# Minibinder design against a Lentzea carbonic anhydrase

Target, carbonic anhydrase from Lentzea (possibly a single domain): MQRLLDGNKRLLSSQTLHTQTLDQIRRHATGQSPYAQVFGCADSRVPVEAIFDEDFGDVFVTRTAGNVLSEPTIGTIEYGVVALNTPLIMVLGHQSCGAVKAAVEAAKDPAKTPQGALGALVSALVPAAQQVADRGGDVYAAALEAHIRATVATLQGNPVLAGRITDGRLRVVGASYDLATAKVTVY

Starting binder: DIRKEIRHIILRIQLVIRSIVRIIRQSQKNEQTAAEIIRQLRQEGDNEENRREIQGVREAMRRLDRNTAERVAELIRVIIRLLRKLIRLLRELA

Predicted structure:
């Protein structure tokens, strides 16, 4: 975890180390050995490697709109643990997430639930939004935090991962990224 | 106005119930996977390593059960708040 946070600190101070070169790409052609996984949002403003100032091959990344787990994304996260031995999973949300906002609106007014697979994606976020929908204050920030914490708990209860978590070989953490400041804050 | 609010609250309650069912189904799926893992470890043999792995999976499932219960309890509290609002609106309509 500290290595990820140190990379974000370099970004915050404009002291990033990594550029993208063909030699860096070629260096990883025969394999990968990432030191961590990040499960982020698909939002175009949240590129995981840039946020943490990481090079090719340093982190294993899964992204979905609103950090929504599905069978393929769970399988991808399991692969990073079982096949690549990553000792850390960070579930990284961000403020002003469009999917979280849609879930809050659907929790208040079910008729606003989108059609199709987009509706299924929003519905996965709705339980967290329902917990906070009638609160005062920043309901979107509260819904985001509730969703990220629930996602961490879901991964901690995943039976494929659970033995490693119990033994201390794997850690699952939740965090948020601030689009305005570029700061990552761990929950 | 009041009748629209009543229909709206009913739809919200229905959606919370669907969320509870979704959470329980997710928990049941993980329990099925846990049972498969335990079955496979037992087929590989009765040794200390496999017994320790089985215990680890069982401990993880107890964590899942607690987390699921907590999430369901929160949503039940949401239903109770919505039911109180519904009762108030029904009294105003009468």
């Amino acid at each position: 975890m500290q290595r990820l946070l140190d990379g974000n600190k370099r970004l915050l101070s404009s002291q990033t180390l990594h550029t993208q070169t063909l030699d860096q790409i070629r260096r990883h052609a025969t394999g990968q050995s990432p030191y961590a996984q990040v499960f982020g949002c698909a939002d175009s403003r949240v590129p995981v490697e840039a946020i943490f100032d990481e090079d090719f091959g340093d982190v294993f990344v899964t992204r979905t709109a609103g950090n929504v787990l599905s069978e393929p994304t769970i399988g991808t996260i399991e692969y990073g643990v079982v096949a690549l031995n990553t000792p850390l999973i960070m579930v990284l949300g961000h403020q002003s997430c469009g999917a979280v906002k849609a879930a809050v609106e659907a929790a208040k007014d079910p008729a606003k639930t989108p059609q199709g697979a987009l509706g299924a994606l929003v519905s996965a976020l709705v339980p967290a939004a329902q917990q906070v929908a009638d609160r005062g204050g920043d309901v979107y920030a509260a819904a985001l935090e509730a969703h990220i914490r629930a996602t961490v708990a879901t991964l901690q209860g995943n039976p494929v991962l659970a033995g490693r978590i119990t033994d201390g070989r794997l850690r699952v953490v939740g965090a948020s990224y601030d689009l305005a400041t570029a700061k990552v804050t761990v929950y | 106005d009041i009748r629209k609010e009543i229909r709206h609250i009913i739809l919200r309650i229905q959606l919370v119930i669907r969320s509870i069912v979704r959470i329980i189904r997710q928990s049941q799926k993980n329990e099925q996977t846990a049972a498969e893992i335990i079955r496979q470890l037992r087929q590989e043999g009765d040794n200390e390593e496999n017994r320790r792995e089985i215990q680890g999976v069982r401990e993880a499932m107890r964590r899942l059960d607690r987390n699921t219960a907590e999430r369901v309890a929160e949503l039940i509290r949401v239903i109770i708040r919505l039911l109180r609002k519904l009762i108030r609106l029904l009294r105003e309509l009468a």

All structures, and all judgments of whether binding rises or falls, are computed rather than measured.

## Trial 1: E53→A + M61→F + L75→F

Problem: Is E53→A + M61→F + L75→F a predicted gain, loss or wash against the starting design, our first reference?

Solution: A large loss, with no reliable complex modelled. On the binder's second helix, M61 rests on target P159, while E53 grazes target R169 and L75 grazes target P127, Q130 and Q131. Rigid aromatic rings may fit poorly here, but the substitutions cannot be judged separately.

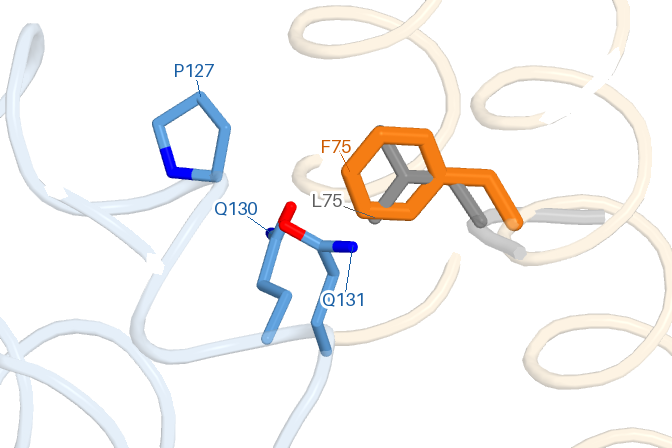
Binder L75→F near target P127, Q130 and Q131, with the old side chain gray, the new one orange and target residues blue. Throughout, dashed lines are the polar contacts of just the one model drawn; the text goes by what most predictions agree on, which may be fewer bonds.

## Trial 2: R12→L + N67→Q + L75→V

Problem: Assume R12→L + N67→Q + L75→V is introduced. Is binding predicted to drop?

Solution: Yes, sharply, and the binder's placement becomes uncertain. R12, on the first helix, hydrogen-bonds to the backbone of target A107, lies against K108 and P110, and forms a salt bridge with D134. Leucine can make neither polar bond. Lengthening binder N67, which touches target A153, or shortening L75 may also matter.

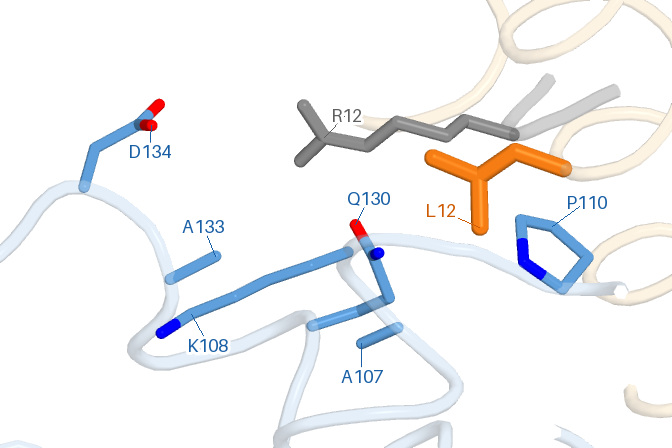
Binder R12→L near target A107, K108, P110 and D134.

## Trial 3: V78→W + K85→E

Problem: Does V78→W + K85→E make this a better binder in the model?

Solution: No, a much worse one, without a dependable pose. On the second helix, V78 only brushes target Q130 and Q131, and K85 has no lasting contact. Tryptophan's bulk or the charge reversal could be responsible, but these sparse contacts do not settle it.

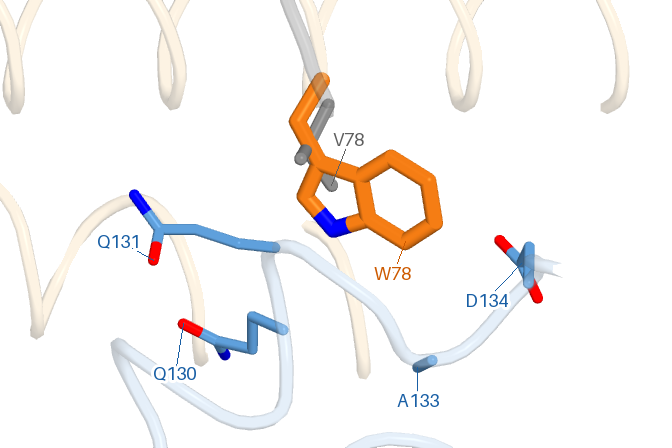
Binder V78→W, overlaid on the reference pose, near target Q130, Q131 and D134.

## Trial 4: K29→A + L75→V

Problem: In your view, does K29→A + L75→V make the binder stick better?

Solution: No, predicted binding is far worse, and no convincing complex emerges. Alanine cannot keep the salt bridge from binder K29, on the first helix, to target E71. Valine, branched close to the backbone, also suits a helix less well than L75 does.

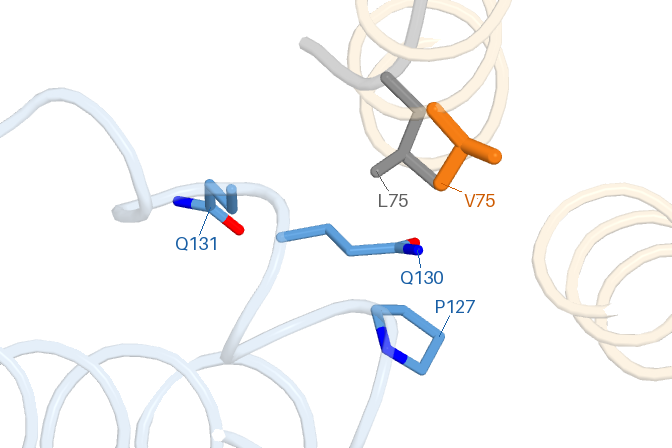
Binder L75→V near target P127, Q130 and Q131.

## Trial 5: R12→E + S19→D + K29→I

Problem: Is R12→E + S19→D + K29→I worth synthesizing for tighter binding?

Solution: No, it is expected to bind far worse, and its pose is unresolved. The binder gives up the positive charges paired with target D134 and E71, and E12 may repel D134. Aspartate also adds charge where binder S19 touches target P127 and hydrogen-bonds to Q130.

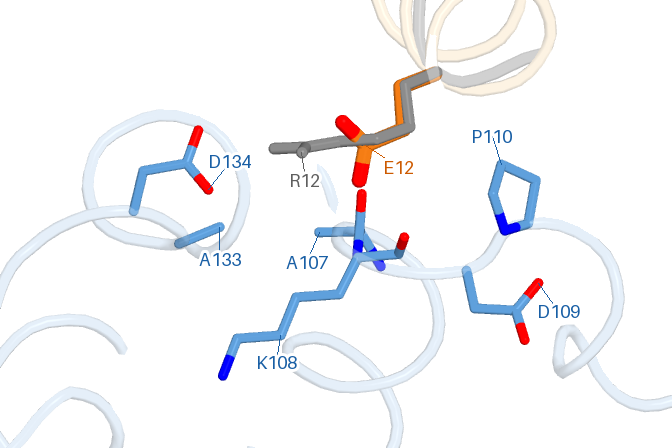
Binder R12→E, overlaid on the reference pose, near target A107, K108, P110 and D134.

## Trial 6: S19→Y + E53→D

Problem: I need a binder at least as good as the reference. Does S19→Y + E53→D clear that bar?

Solution: No, it is predicted to fall far short, with no trustworthy placement. Tyrosine may be too large for serine's spot against target P127 and Q130. Shortening binder E53, on the fringe near target R169, looks milder but is not tested alone.

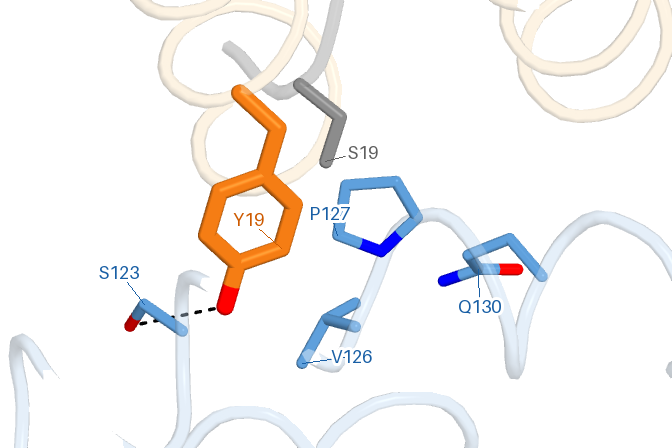
Binder S19→Y near target V126, P127 and Q130.

## Trial 7: L15→K + L82→R

Problem: A quick check on L15→K + L82→R: gain, loss or wash?

Solution: A large predicted loss, leaving no reliable pose. L15, on the first helix, sits against target P110 and V126, a nonpolar patch that may not tolerate a charge. Binder L82 makes no regular target contact, so any effect there could be indirect.

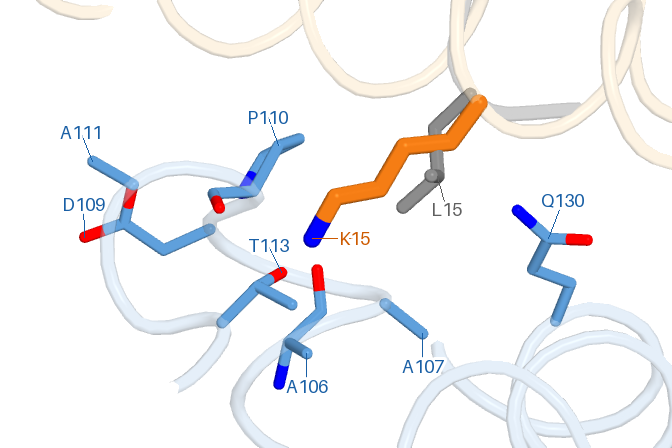
Binder L15→K, overlaid on the reference pose, near target A106, A107, P110 and Q130.

## Trial 8: R12→P + L15→K

Problem: With R12→P + L15→K, is binding predicted to drop?

Solution: Yes, steeply, and the model cannot place the binder with confidence. Proline lacks arginine's bonds to target A107 and D134 and tends to break helices. Lysine again brings charge to target P110 and V126.

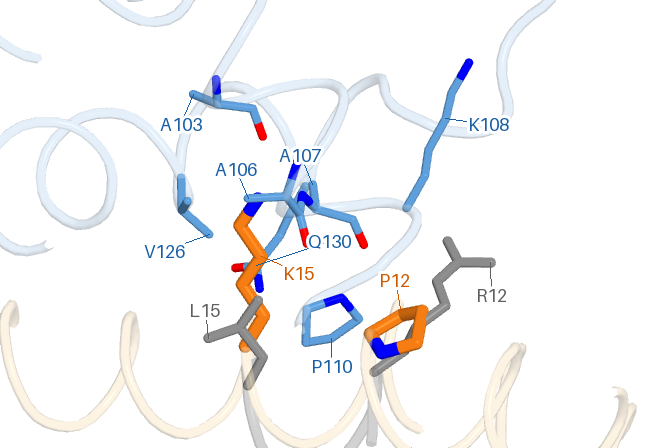
Binder R12→P + L15→K, overlaid on the reference pose, near target A107, P110 and V126.

## Trial 9: R12→I + R22→F

Problem: Does R12→I + R22→F make a better binder?

Solution: No, a worse one by prediction. Of arginine's target contacts, I12 keeps only P110. F22 finds no stable partner where R22 skimmed target S123 and A124, and binder L11 leaves target P110. New polar bonds, including binder R81 to target D134, apparently do not compensate.

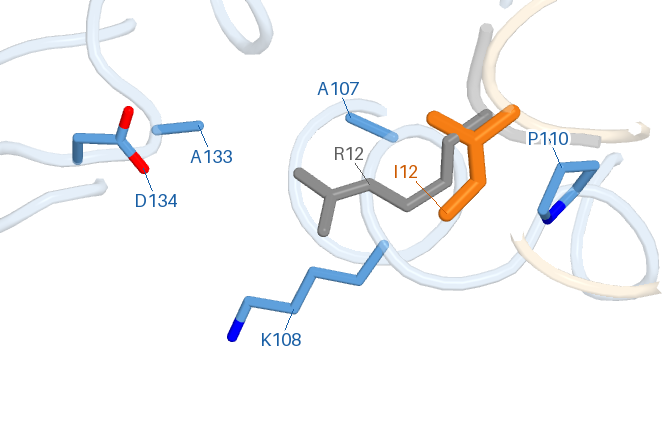
Binder R12→I near target A107, K108, P110 and D134.

## Trial 10: E5→A + I37→L + V57→I

Problem: Would you expect E5→A + I37→L + V57→I to help the binder stick?

Solution: Yes, predicted binding improves, and this becomes the reference. L37, on the first helix, keeps isoleucine's contacts with target P159 and V160. I57, on the second, lightly touches target A162 as well as P159. Position 5 stays off the interface. Better nonpolar fit or greater helix stability is plausible, though the contacts change too little to say.

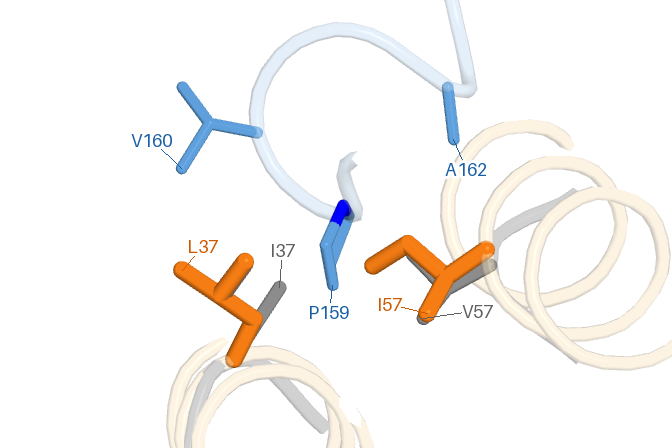
Binder I37→L + V57→I near target P159, V160 and A162.

## Trial 11: R22→M + G56→A

Problem: If the goal is tighter binding, is R22→M + G56→A worth making?

Solution: Likely yes: it is predicted to bind better and becomes the reference. Flexible, nonpolar M22 reaches target P127 as well as A124, which R22 touches in the previous reference. A56 settles against target A162 and T166, which glycine only grazes, and may steady the second helix. Binder R81 pairs with target D134, while R12 loses its bonds to target A107 and D134, so those seem dispensable here.

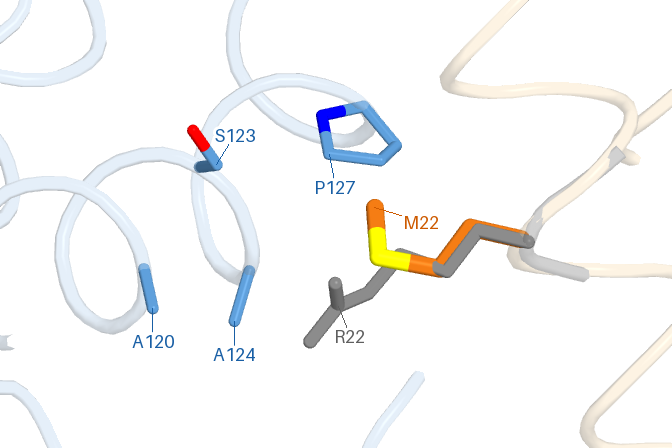
Binder R22→M near target S123, A124 and P127.

## Trial 12: T33→I + L75→N

Problem: Does T33→I + L75→N at least match the reference?

Solution: No, it falls far short in the model. I33 touches target P159 just as threonine does, but N75 largely gives up the contact that L75 now makes with target Q130. Binder M22 also leaves target A124, and binder I23 leaves P127. A shorter, polar residue at 75 may loosen this region.

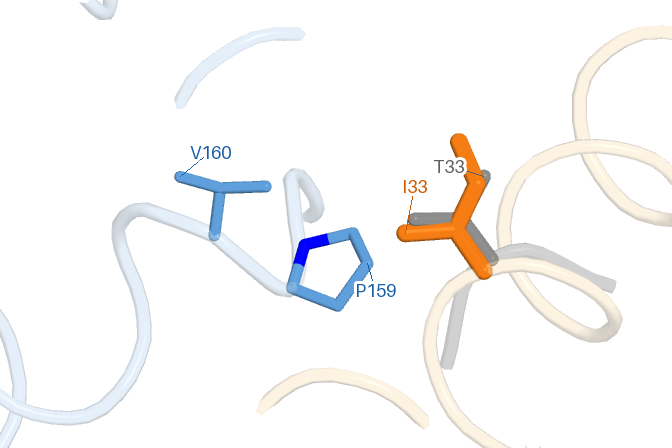
Binder T33→I near target P159 and V160.

## Trial 13: L11→F + R12→K

Problem: Gain, loss or wash for L11→F + R12→K?

Solution: A predicted loss. F11 still touches target P110, and K12 still touches target K108 and P110. The unchanged contacts do not explain the decline.

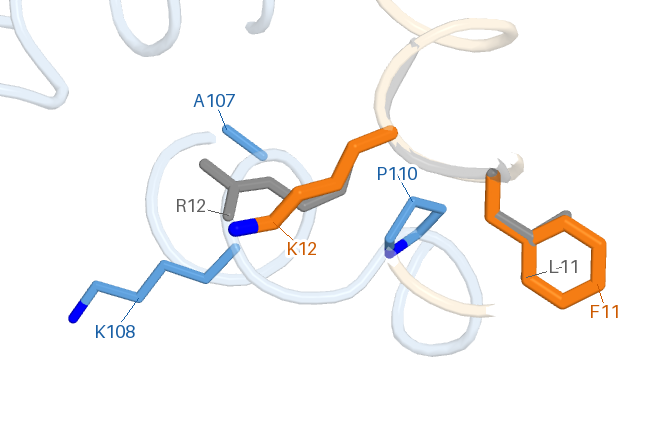
Binder L11→F + R12→K near target A107, K108 and P110.

## Trial 14: R52→M + I57→L

Problem: Suppose R52→M + I57→L is introduced. Is binding predicted to fall?

Solution: Yes, by a lot. Position 52 stays off the target, and L57 keeps isoleucine's contact with target P159. Binder M61 gains target G157, but binder L37 loses target V160 and binder A56 loses target A162. Leucine's different branching may disturb its neighbours' fit.

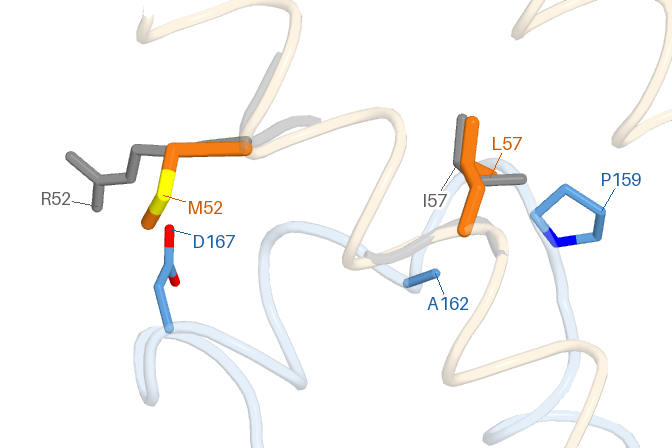
Binder R52→M + I57→L near target P159, A162 and D167.

## Trial 15: L15→I + A34→S

Problem: Is the binder any better with L15→I + A34→S?

Solution: No, it is predicted to be much worse. I15 keeps target P110 but trades V126 for A107, perhaps because it branches nearer the backbone. The more polar S34 still touches target P159, but binder N30 and M61 no longer do.

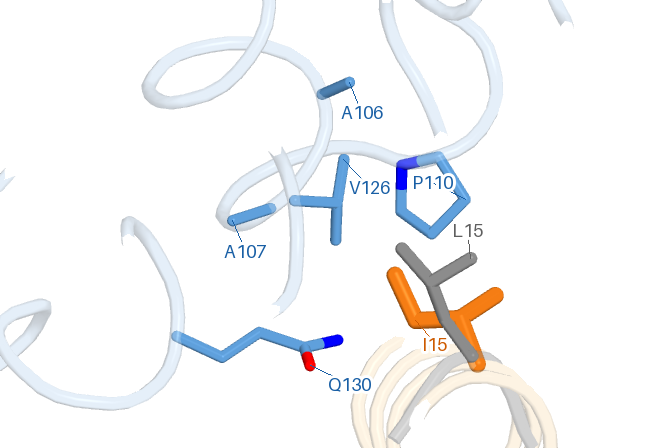
Binder L15→I near target A107, P110 and V126.

## Trial 16: N30→D + A34→S

Problem: Do you think N30→D + A34→S makes the binder stick better?

Solution: No, predicted binding worsens. S34 stays on target P159, but D30 and binder T33 lose it, suggesting that charge is unwelcome beside this ring. Binder K29 and M22 also lose target E71 and A124, respectively, although R12 recovers its polar bonds.

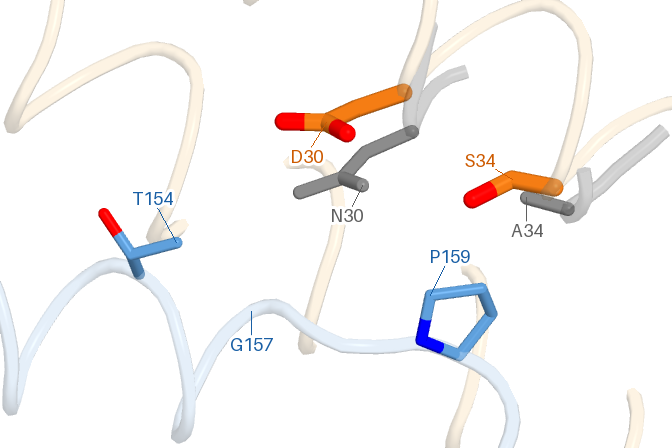
Binder N30→D + A34→S near target T154, G157 and P159.

## Trial 17: L15→Q + N30→T

Problem: Is L15→Q + N30→T worth synthesizing for tighter binding?

Solution: Likely yes: predicted binding improves, making this the reference. Q15 keeps leucine's contacts with target P110 and V126, while its neutral amide adds hydrogen bonds to Q130 and the A106 backbone. T30 stays on target P159. Binder R12 regains its bonds to target A107 and D134, and binder K85 replaces R81 in pairing with D134. Glutamine's added bonds are a plausible cause, though threonine may contribute.

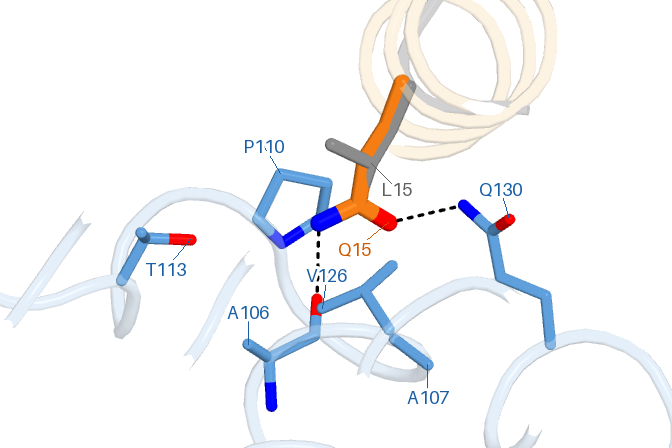
Binder L15→Q near target A106, P110, V126 and Q130.

## The resulting design

The best design combines the substitutions of trials 10, 11 and 17. It is predicted to bind far better than the start, with a confidently modelled interface.

Final binder: DIRKAIRHIILRIQQVIRSIVMIIRQSQKTEQTAAELIRQLRQEGDNEENRREIQAIREAMRRLDRNTAERVAELIRVIIRLLRKLIRLLRELA

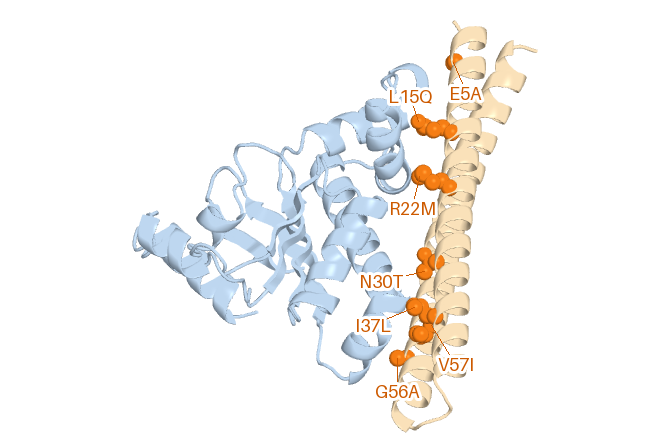
The final complex, with the target pale blue, the binder pale orange and side chains that differ from the start as orange spheres.

## What this target wants

Every trial changes several residues, so single-position preferences are inferences.

Around target P110, V126 and Q130, the predictions favor binder L11 for nonpolar contact, Q15 for both contact and hydrogen bonding, and a small hydrogen-bonding S19. Flexible M22 and nonpolar I23 cover target P127. Binder H8 and R12 bond to the target backbone at K108 and A107, and every variant replacing R12 fares worse.

Around target P159, the predictions favor uncharged binder side chains: small T30, T33 and A34, nonpolar L37, I57 and M61, and A56 against target A162 and T166.

Positive charges suit the target's acids, with binder K29 at E71 and binder R12 and K85 at D134. Binder R63 and E74 add hydrogen bonds to the target's Q156 backbone and Q131.

The predictions argue against charge at binder positions 15, 19 and 30, serine at 34, replacing K29 or L75, and the aromatic rings tried at 11, 19, 22, 61, 75 and 78. Even swaps between leucine and isoleucine accompany large predicted changes, so side-chain shape deserves as much care as chemistry.